# Binder edits at a helical site on a Corynebacterium HEPN domain

A tyrosine offered its hydroxyl as a hydrogen-bonding partner amid the small hydrophobic residues and arginines of this helical site. It belonged to the target, a SAV-6107-like HEPN domain-containing protein from Corynebacterium. All structures and binding outcomes here were computed, and none was measured.

Target sequence: MAQGATGSVARMSRSHKGGAVPPETFVIEAERLLELSRTDLVREERLTWAYRAALRAAGAVIQFARKKRRRLPPGSAWEKVRALTGDEEMETWCLRFAPHARLVAQVEMGLVPELSEEQVTEVYQDACNFLDAVRGRVGYLPEVA

Starting minibinder, 63 residues: MKKEKKLREKILKLYIYLLDNLFFESPDFRKIKKSIKKFVKKAPKGDNLKKVKKILKKIIKKI

Structure prediction before any mutation:
Amino acid sequence: MAQGATGSVARMSRSHKGGAVPPETFVIEAERLLELSRTDLVREERLTWAYRAALRAAGAVIQFARKKRRRLPPGSAWEKVRALTGDEEMETWCLRFAPHARLVAQVEMGLVPELSEEQVTEVYQDACNFLDAVRGRVGYLPEVA
Amino acid sequence: MKKEKKLREKILKLYIYLLDNLFFESPDFRKIKKSIKKFVKKAPKGDNLKKVKKILKKIIKKI
């Protein structure tokens, strides 16, 4: 069969959807991003690394909960977490990260003239605590603090 | 202009949506994020806001 005739979607979508990526990969990546957040000398970068770690942790939840589903629910990562888990703990985390998402976006757009250490520490600590909850949920062995 | 504030808010919401959608997907989204950073850097500048909005909408449509 000639393949050049019409558009061809086959190659582009596999890694884009993340269907084969195990939850453990997202946890490992979240851990690495938290290390970057702890060690970066630039305050704004530390904030960004911490929030990205939280998003990778959310990705672990999504991949864990979707095991039997090919299609993800619509919306942001946080909306997907809420839809796939349906429990109060995850809903509380989603609500907690909403203002952090806004802060990160504002910082990246150059709209925060004086980002404080307190703001960065709050996001960092929330990301650490969220990753701990995620490890327990996806069955990844918790590490000793 | 009064509508500039509304435009900035719309752009921020689009960027948040994009940020929150891209990080758990594939590595190809790193290239998309780099493109967005270039445009986000331009977001505080006057008439560039409309261009930034259009580009963000195009990128989101590809998700």

The binder's first helix lay along target A101 to E108 and reached across to the tyrosine, Y51. A loop and the second helix added contacts alongside. Each design was compared with the parent, the best design up to that point.

## The first helix and the loop after it

E25→L/V40→D changed a loop glutamate that grazed target K17, G18 and R56, and a second-helix valine resting on target M109. Adding the pair was expected to weaken binding. L25 only brushed target R56, D40 only brushed target E108, and binder D20 lost its backbone hydrogen bond to target A77. A carboxylate probably made a poor neighbour for methionine.

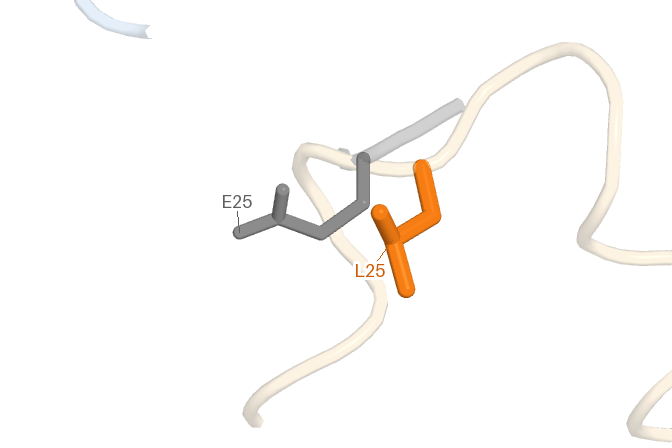
E25→L, with the old binder laid onto the new pose, the old side chain gray and the new one orange; target residues, otherwise blue, are too distant to appear. Dashes in these pictures mark polar contacts in a single prediction; the text follows the consensus of the predictions, so the two can differ.

D20→A/F23→Y altered the end of the first helix. D20 had hydrogen-bonded to target Y51 and A77 and touched L55 and W78, while F23 lay against target R52 and L55. The pair was predicted to be highly unfavorable. No reliable pose emerged, possibly because alanine cannot accept the tyrosine's hydrogen bond through its side chain.

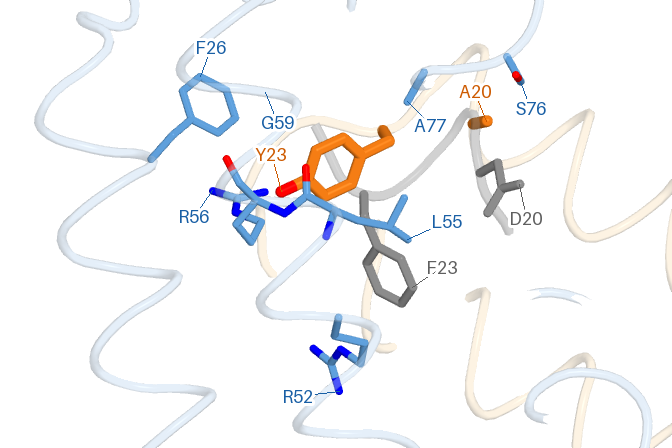
D20→A/F23→Y laid onto the parent's pose, near target R52, L55, R56 and A77.

E9→Q/I16→F replaced the first helix's salt bridge partner for target R102 and an isoleucine seated on target A101, R102 and A105. I read the prediction as a large loss. The binder could not be placed with confidence; the missing charge or the bulky ring could have been responsible.

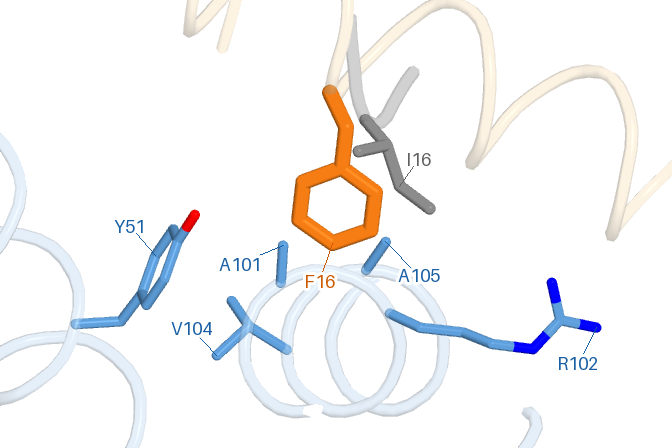
I16→F laid onto the parent's pose, near target A101, R102 and A105.

I16→L/F23→G moved the branch point of that isoleucine and removed the ring beside target R52 and L55. With these edits, binding was expected to be far weaker. The pose was uncertain, and glycine may have cost both packing and helix stability.

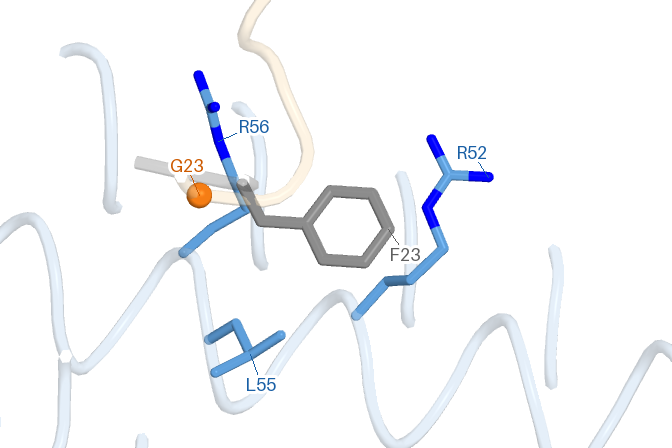
F23→G laid onto the parent's pose, near target R52, L55 and R56.

F23→L/K62→Y exchanged the same ring for leucine and replaced a third-helix lysine with no lasting target contact. The pair was computed to be strongly unfavorable. Again no dependable pose formed, suggesting that leucine could not substitute for a broad aromatic face, though the edits were not separated.

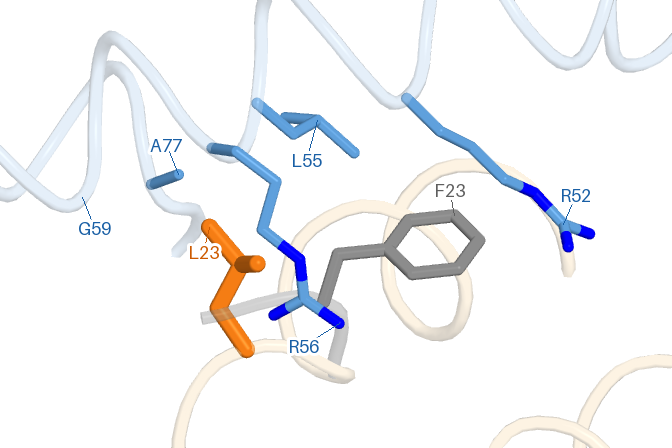
F23→L with target R52, L55, R56, G59 and A77.

F23→Y/F29→Y added hydroxyls to that ring and to a second-helix ring without steady target contact. To my eye the prediction was a gain, and this design became the parent. Y23 settled against target L55, G59, I62, A77 and K80, keeping a backbone hydrogen bond to R56, while binder F24 left target I62. Y29 made no steady contact, so the fuller seating of Y23 was the likelier cause. This also pointed to D20→A as the earlier liability.

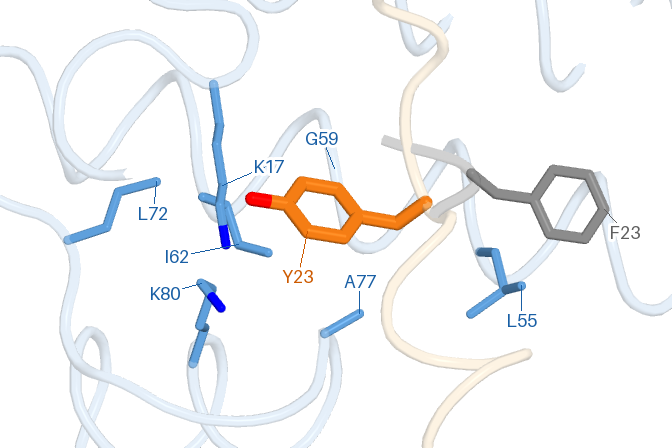
F23→Y with target L55, G59, I62, A77 and K80.

## The first helix's face and the periphery

I11→L/I63→E changed a first-helix residue that skimmed target M109 and the binder's last residue, which skimmed target K17. Adding both was predicted to weaken binding greatly. The pose moved, L11 still skimmed the methionine, and E63 held no contact. Such faint contacts did not explain the result.

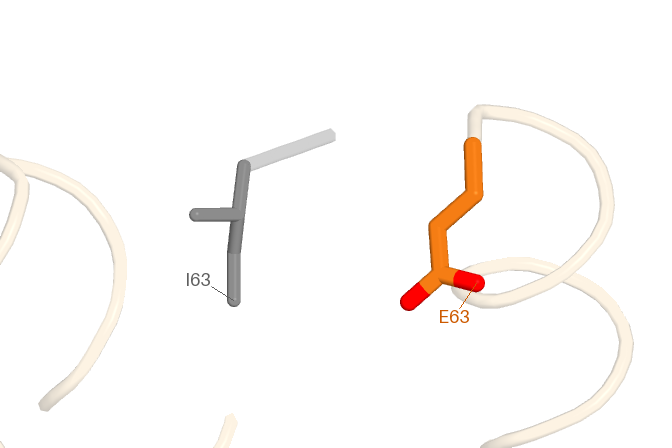
I63→E, with the old binder laid onto the new pose and no target residue near enough to draw.

Y15→L/D20→A removed a ring lying across target A105, E108 and M109, along with the aspartate bonded to target Y51. The edits were modelled as very unfavorable. No trustworthy pose remained. Y15 had also hydrogen-bonded to target E108, so the helix probably lost two polar anchors at once.

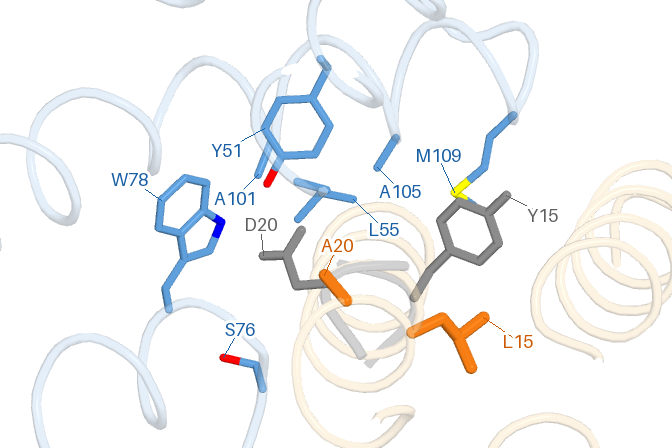
Y15→L/D20→A laid onto the parent's pose, near target Y51, W78, A105 and M109.

I16→A/L19→S shortened the side chains covering target A101 and R102, and Y51 and V104, respectively. I took the computed result as a loss. In a shifted pose, A16 only grazed target A105, and S19 grazed target L55 and E108. Both were probably too small to bury that surface.

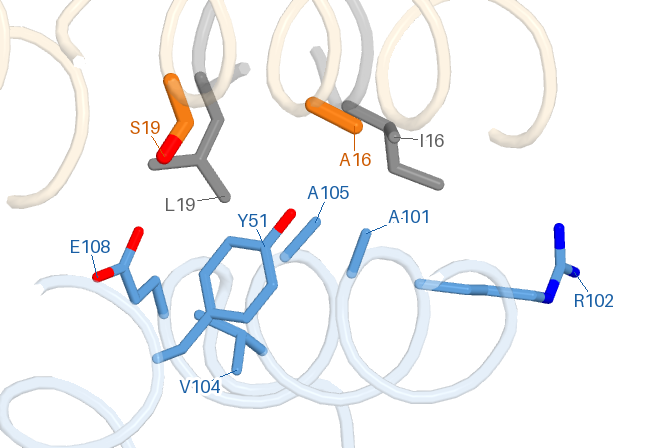
I16→A/L19→S with target Y51, A101, R102 and V104.

L12→K/Y29→H replaced a leucine lying on target R102, A105 and Q106, and a tyrosine without steady contact. Binding was expected to become much weaker. The model found no convincing placement, perhaps because lysine brought a positive charge up to the target arginine.

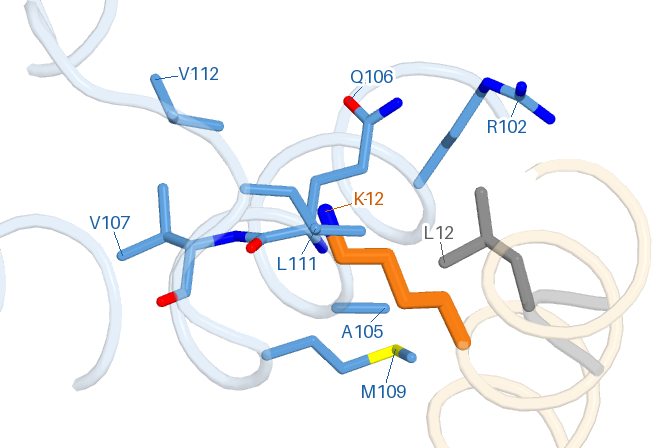
L12→K laid onto the parent's pose, near target R102, A105 and Q106.

I16→M/K33→G changed the residue on target A101 and R102 and removed a second-helix positive charge near target R52. The pair was unfavorable in the prediction. The binder shifted, with M16 against target R102 and A105 and G33 out of contact. Methionine's flexibility, or glycine within a helix, may have outweighed any relief from repulsion.

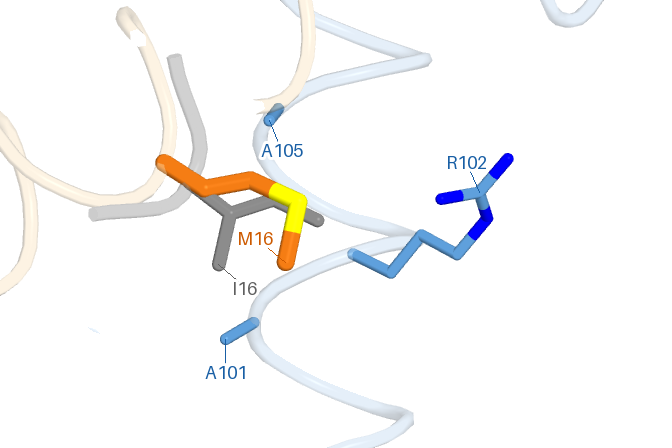
I16→M with target A101, R102 and A105.

K10→E/S26→L altered a first-helix and a loop position, neither in steady contact with the target. I saw a predicted gain, and both edits were carried forward. Neither new residue held a contact, so the interface did not explain it. Reducing the positive charge of this lysine-rich binder may have suited a site bordered by arginines.

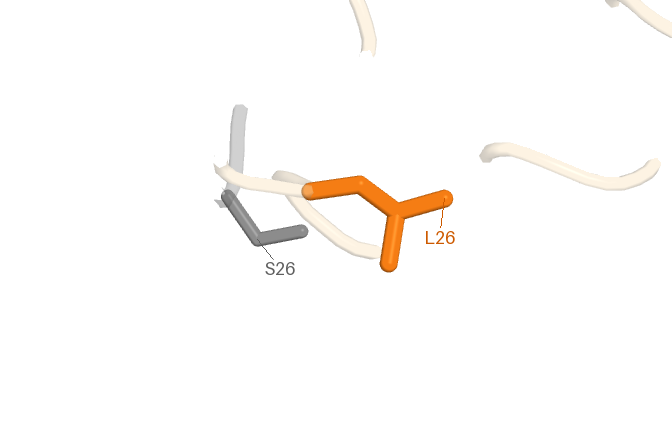
S26→L, with the old binder laid onto the new pose and no target residue near enough to draw.

## Around the target's arginines

L12→S/E25→W replaced the leucine on target R102, A105 and Q106 and a glutamate that, in this parent, formed salt bridges with target R32 and R56 while lying near E29. Adding these edits was expected to weaken binding sharply. No pose was well defined. Lost hydrophobic cover and lost charge pairing were both plausible causes.

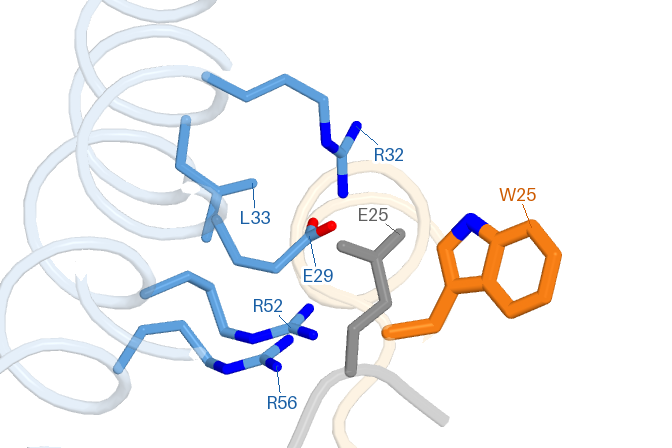
E25→W laid onto the parent's pose, near target E29, R32 and R56.

L12→I/F24→A reshaped the same leucine and removed a loop ring resting on target K17 and F26. The pair was predicted to be roughly neutral, and the parent stayed. I12 met target R102, M109 and L111, and A24 met target L55. In the shifted pose, binder Y23 gained target Y51 and a hydrogen bond to R52, while binder L19 lost target Y51 and V104. Gains and losses seemingly cancelled.

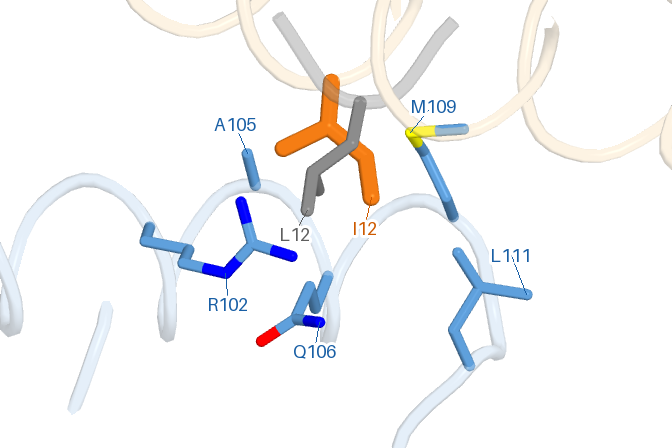
L12→I with target R102, Q106, M109 and L111.

K5→E/I16→A changed a first-helix lysine with no steady contact and trimmed the isoleucine on target A101 and R102. As I read it, the modelled outcome was a loss. E5 stayed out of contact, A16 scarcely reached target A101 and A105, and binder L19 lost target Y51. Alanine again appeared too small.

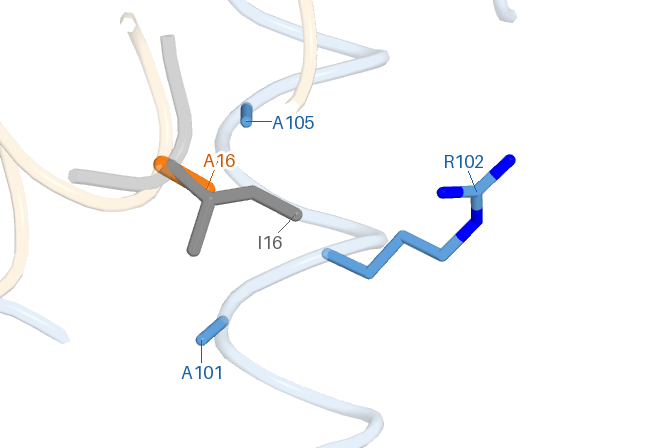
I16→A with target A101, R102 and A105.

I16→V/R30→E took one carbon from that isoleucine and reversed the charge of a second-helix arginine that grazed target W49. Adding them was predicted to tighten binding, and this design became the parent. V16 kept target A101 and R102, and E30 formed a salt bridge with target R52. Binder L19 also gained target A105, though binder Y23 lost its backbone bond to target R56. The new charge pair was a plausible reason, but neither edit was tested alone.

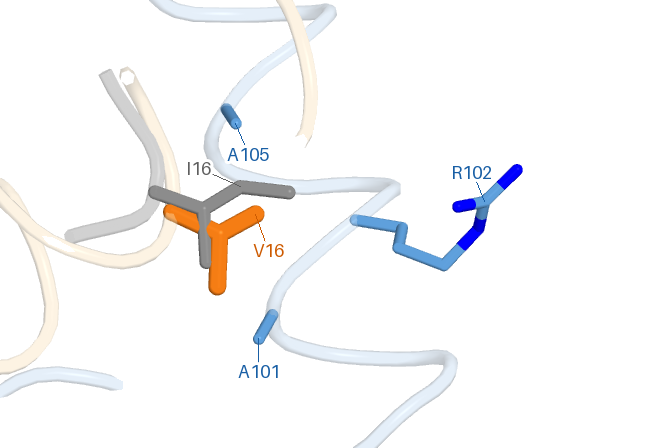
I16→V with target A101, R102 and A105.

## Hydrophobic contacts in the loop and helices

F24→L/E25→K replaced a ring now nestled against target V9, M12, K17 and F26, and a glutamate brushing target M12 and R56. The pair was computed to be very unfavorable. L24 only grazed target F26 and R56, and K25 held no contact. Leucine probably covered less of the patch, and lysine may have been repelled by nearby positive charges.

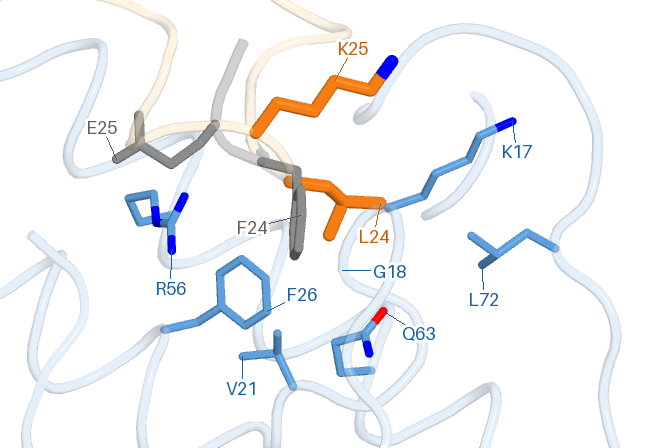
F24→L/E25→K with target K17, F26 and R56.

L12→I/L19→S edited one leucine on target R102 and Q106 and another on target Y51, V104 and A105. I judged the prediction a heavy loss. I12 kept its partners and added target M109 and L111, whereas S19 merely brushed target L55. Serine was the likelier culprit, since I12 had appeared in a neutral design.

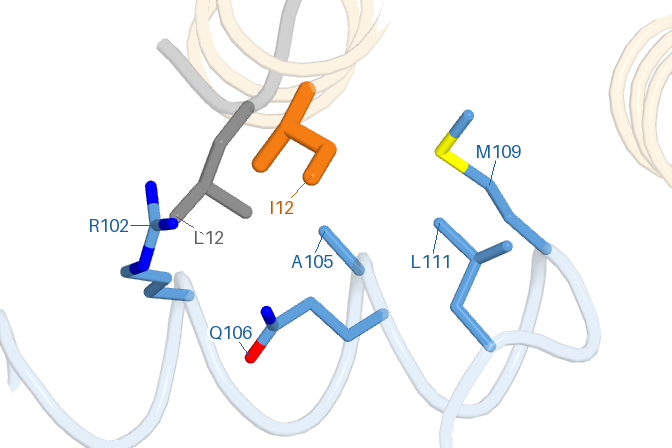
L12→I with target R102, Q106, M109 and L111.

L19→S/Y29→F changed the leucine on target Y51, V104 and A105, and a tyrosine that now touched target R52 and hydrogen-bonded to E108. With both edits, binding was expected to be far weaker. The pose shifted, S19 hardly reached target L55 and E108, and F29 had no steady contact. Lost hydrophobic bulk fitted every design containing S19, and the missing tyrosine hydroxyl may have added to the cost.

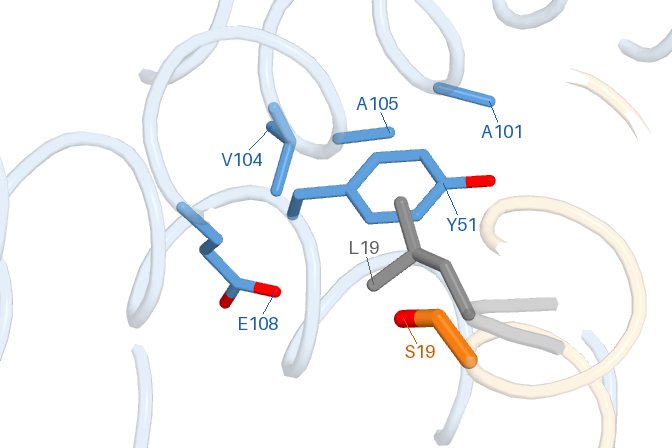
L19→S with target Y51, V104, A105 and E108.

## The whole interface

The best design carried K10→E/I16→V/F23→Y/S26→L/F29→Y/R30→E. It was predicted to bind far better than the start, with a confidently modelled interface.

Final sequence: MKKEKKLREEILKLYVYLLDNLYFELPDYEKIKKSIKKFVKKAPKGDNLKKVKKILKKIIKKI

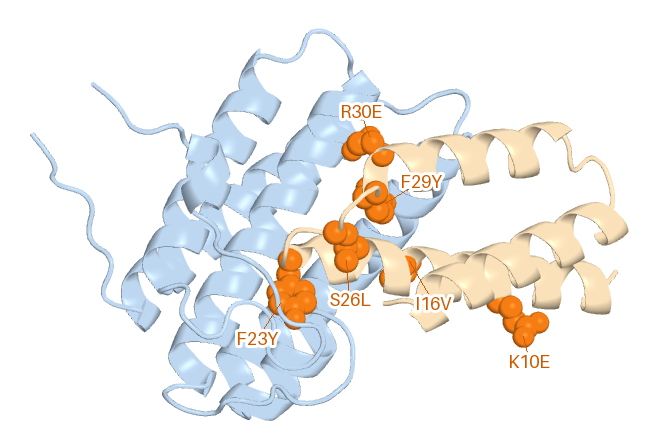
The final complex, with the target pale blue, the binder pale orange and side chains that differ from the start as orange spheres.

The predictions favored a binder helix with an aliphatic face: leucine, or perhaps isoleucine, at 12 against target R102; β-branched valine or isoleucine at 16 against target A101; and leucine at 19 over target Y51 and V104. They favored keeping binder Y15 and D20 as hydrogen-bond partners for target E108 and Y51, with tyrosine at 23 against target G59, I62 and A77. Phenylalanine suited binder position 24, although one design tolerated alanine there in a shifted pose. Binder glutamates at 9 and 30 paired with target R102 and R52, while binder Y29 reached target E108 and binder V40 covered target M109.

The predictions disfavored designs with lysine or serine at binder position 12; alanine, leucine, methionine or phenylalanine at 16; serine at 19; alanine at 20; glycine or leucine at 23; a replacement for glutamate at 25; or aspartate at 40. Because every design changed two residues, each single-position preference remained an inference.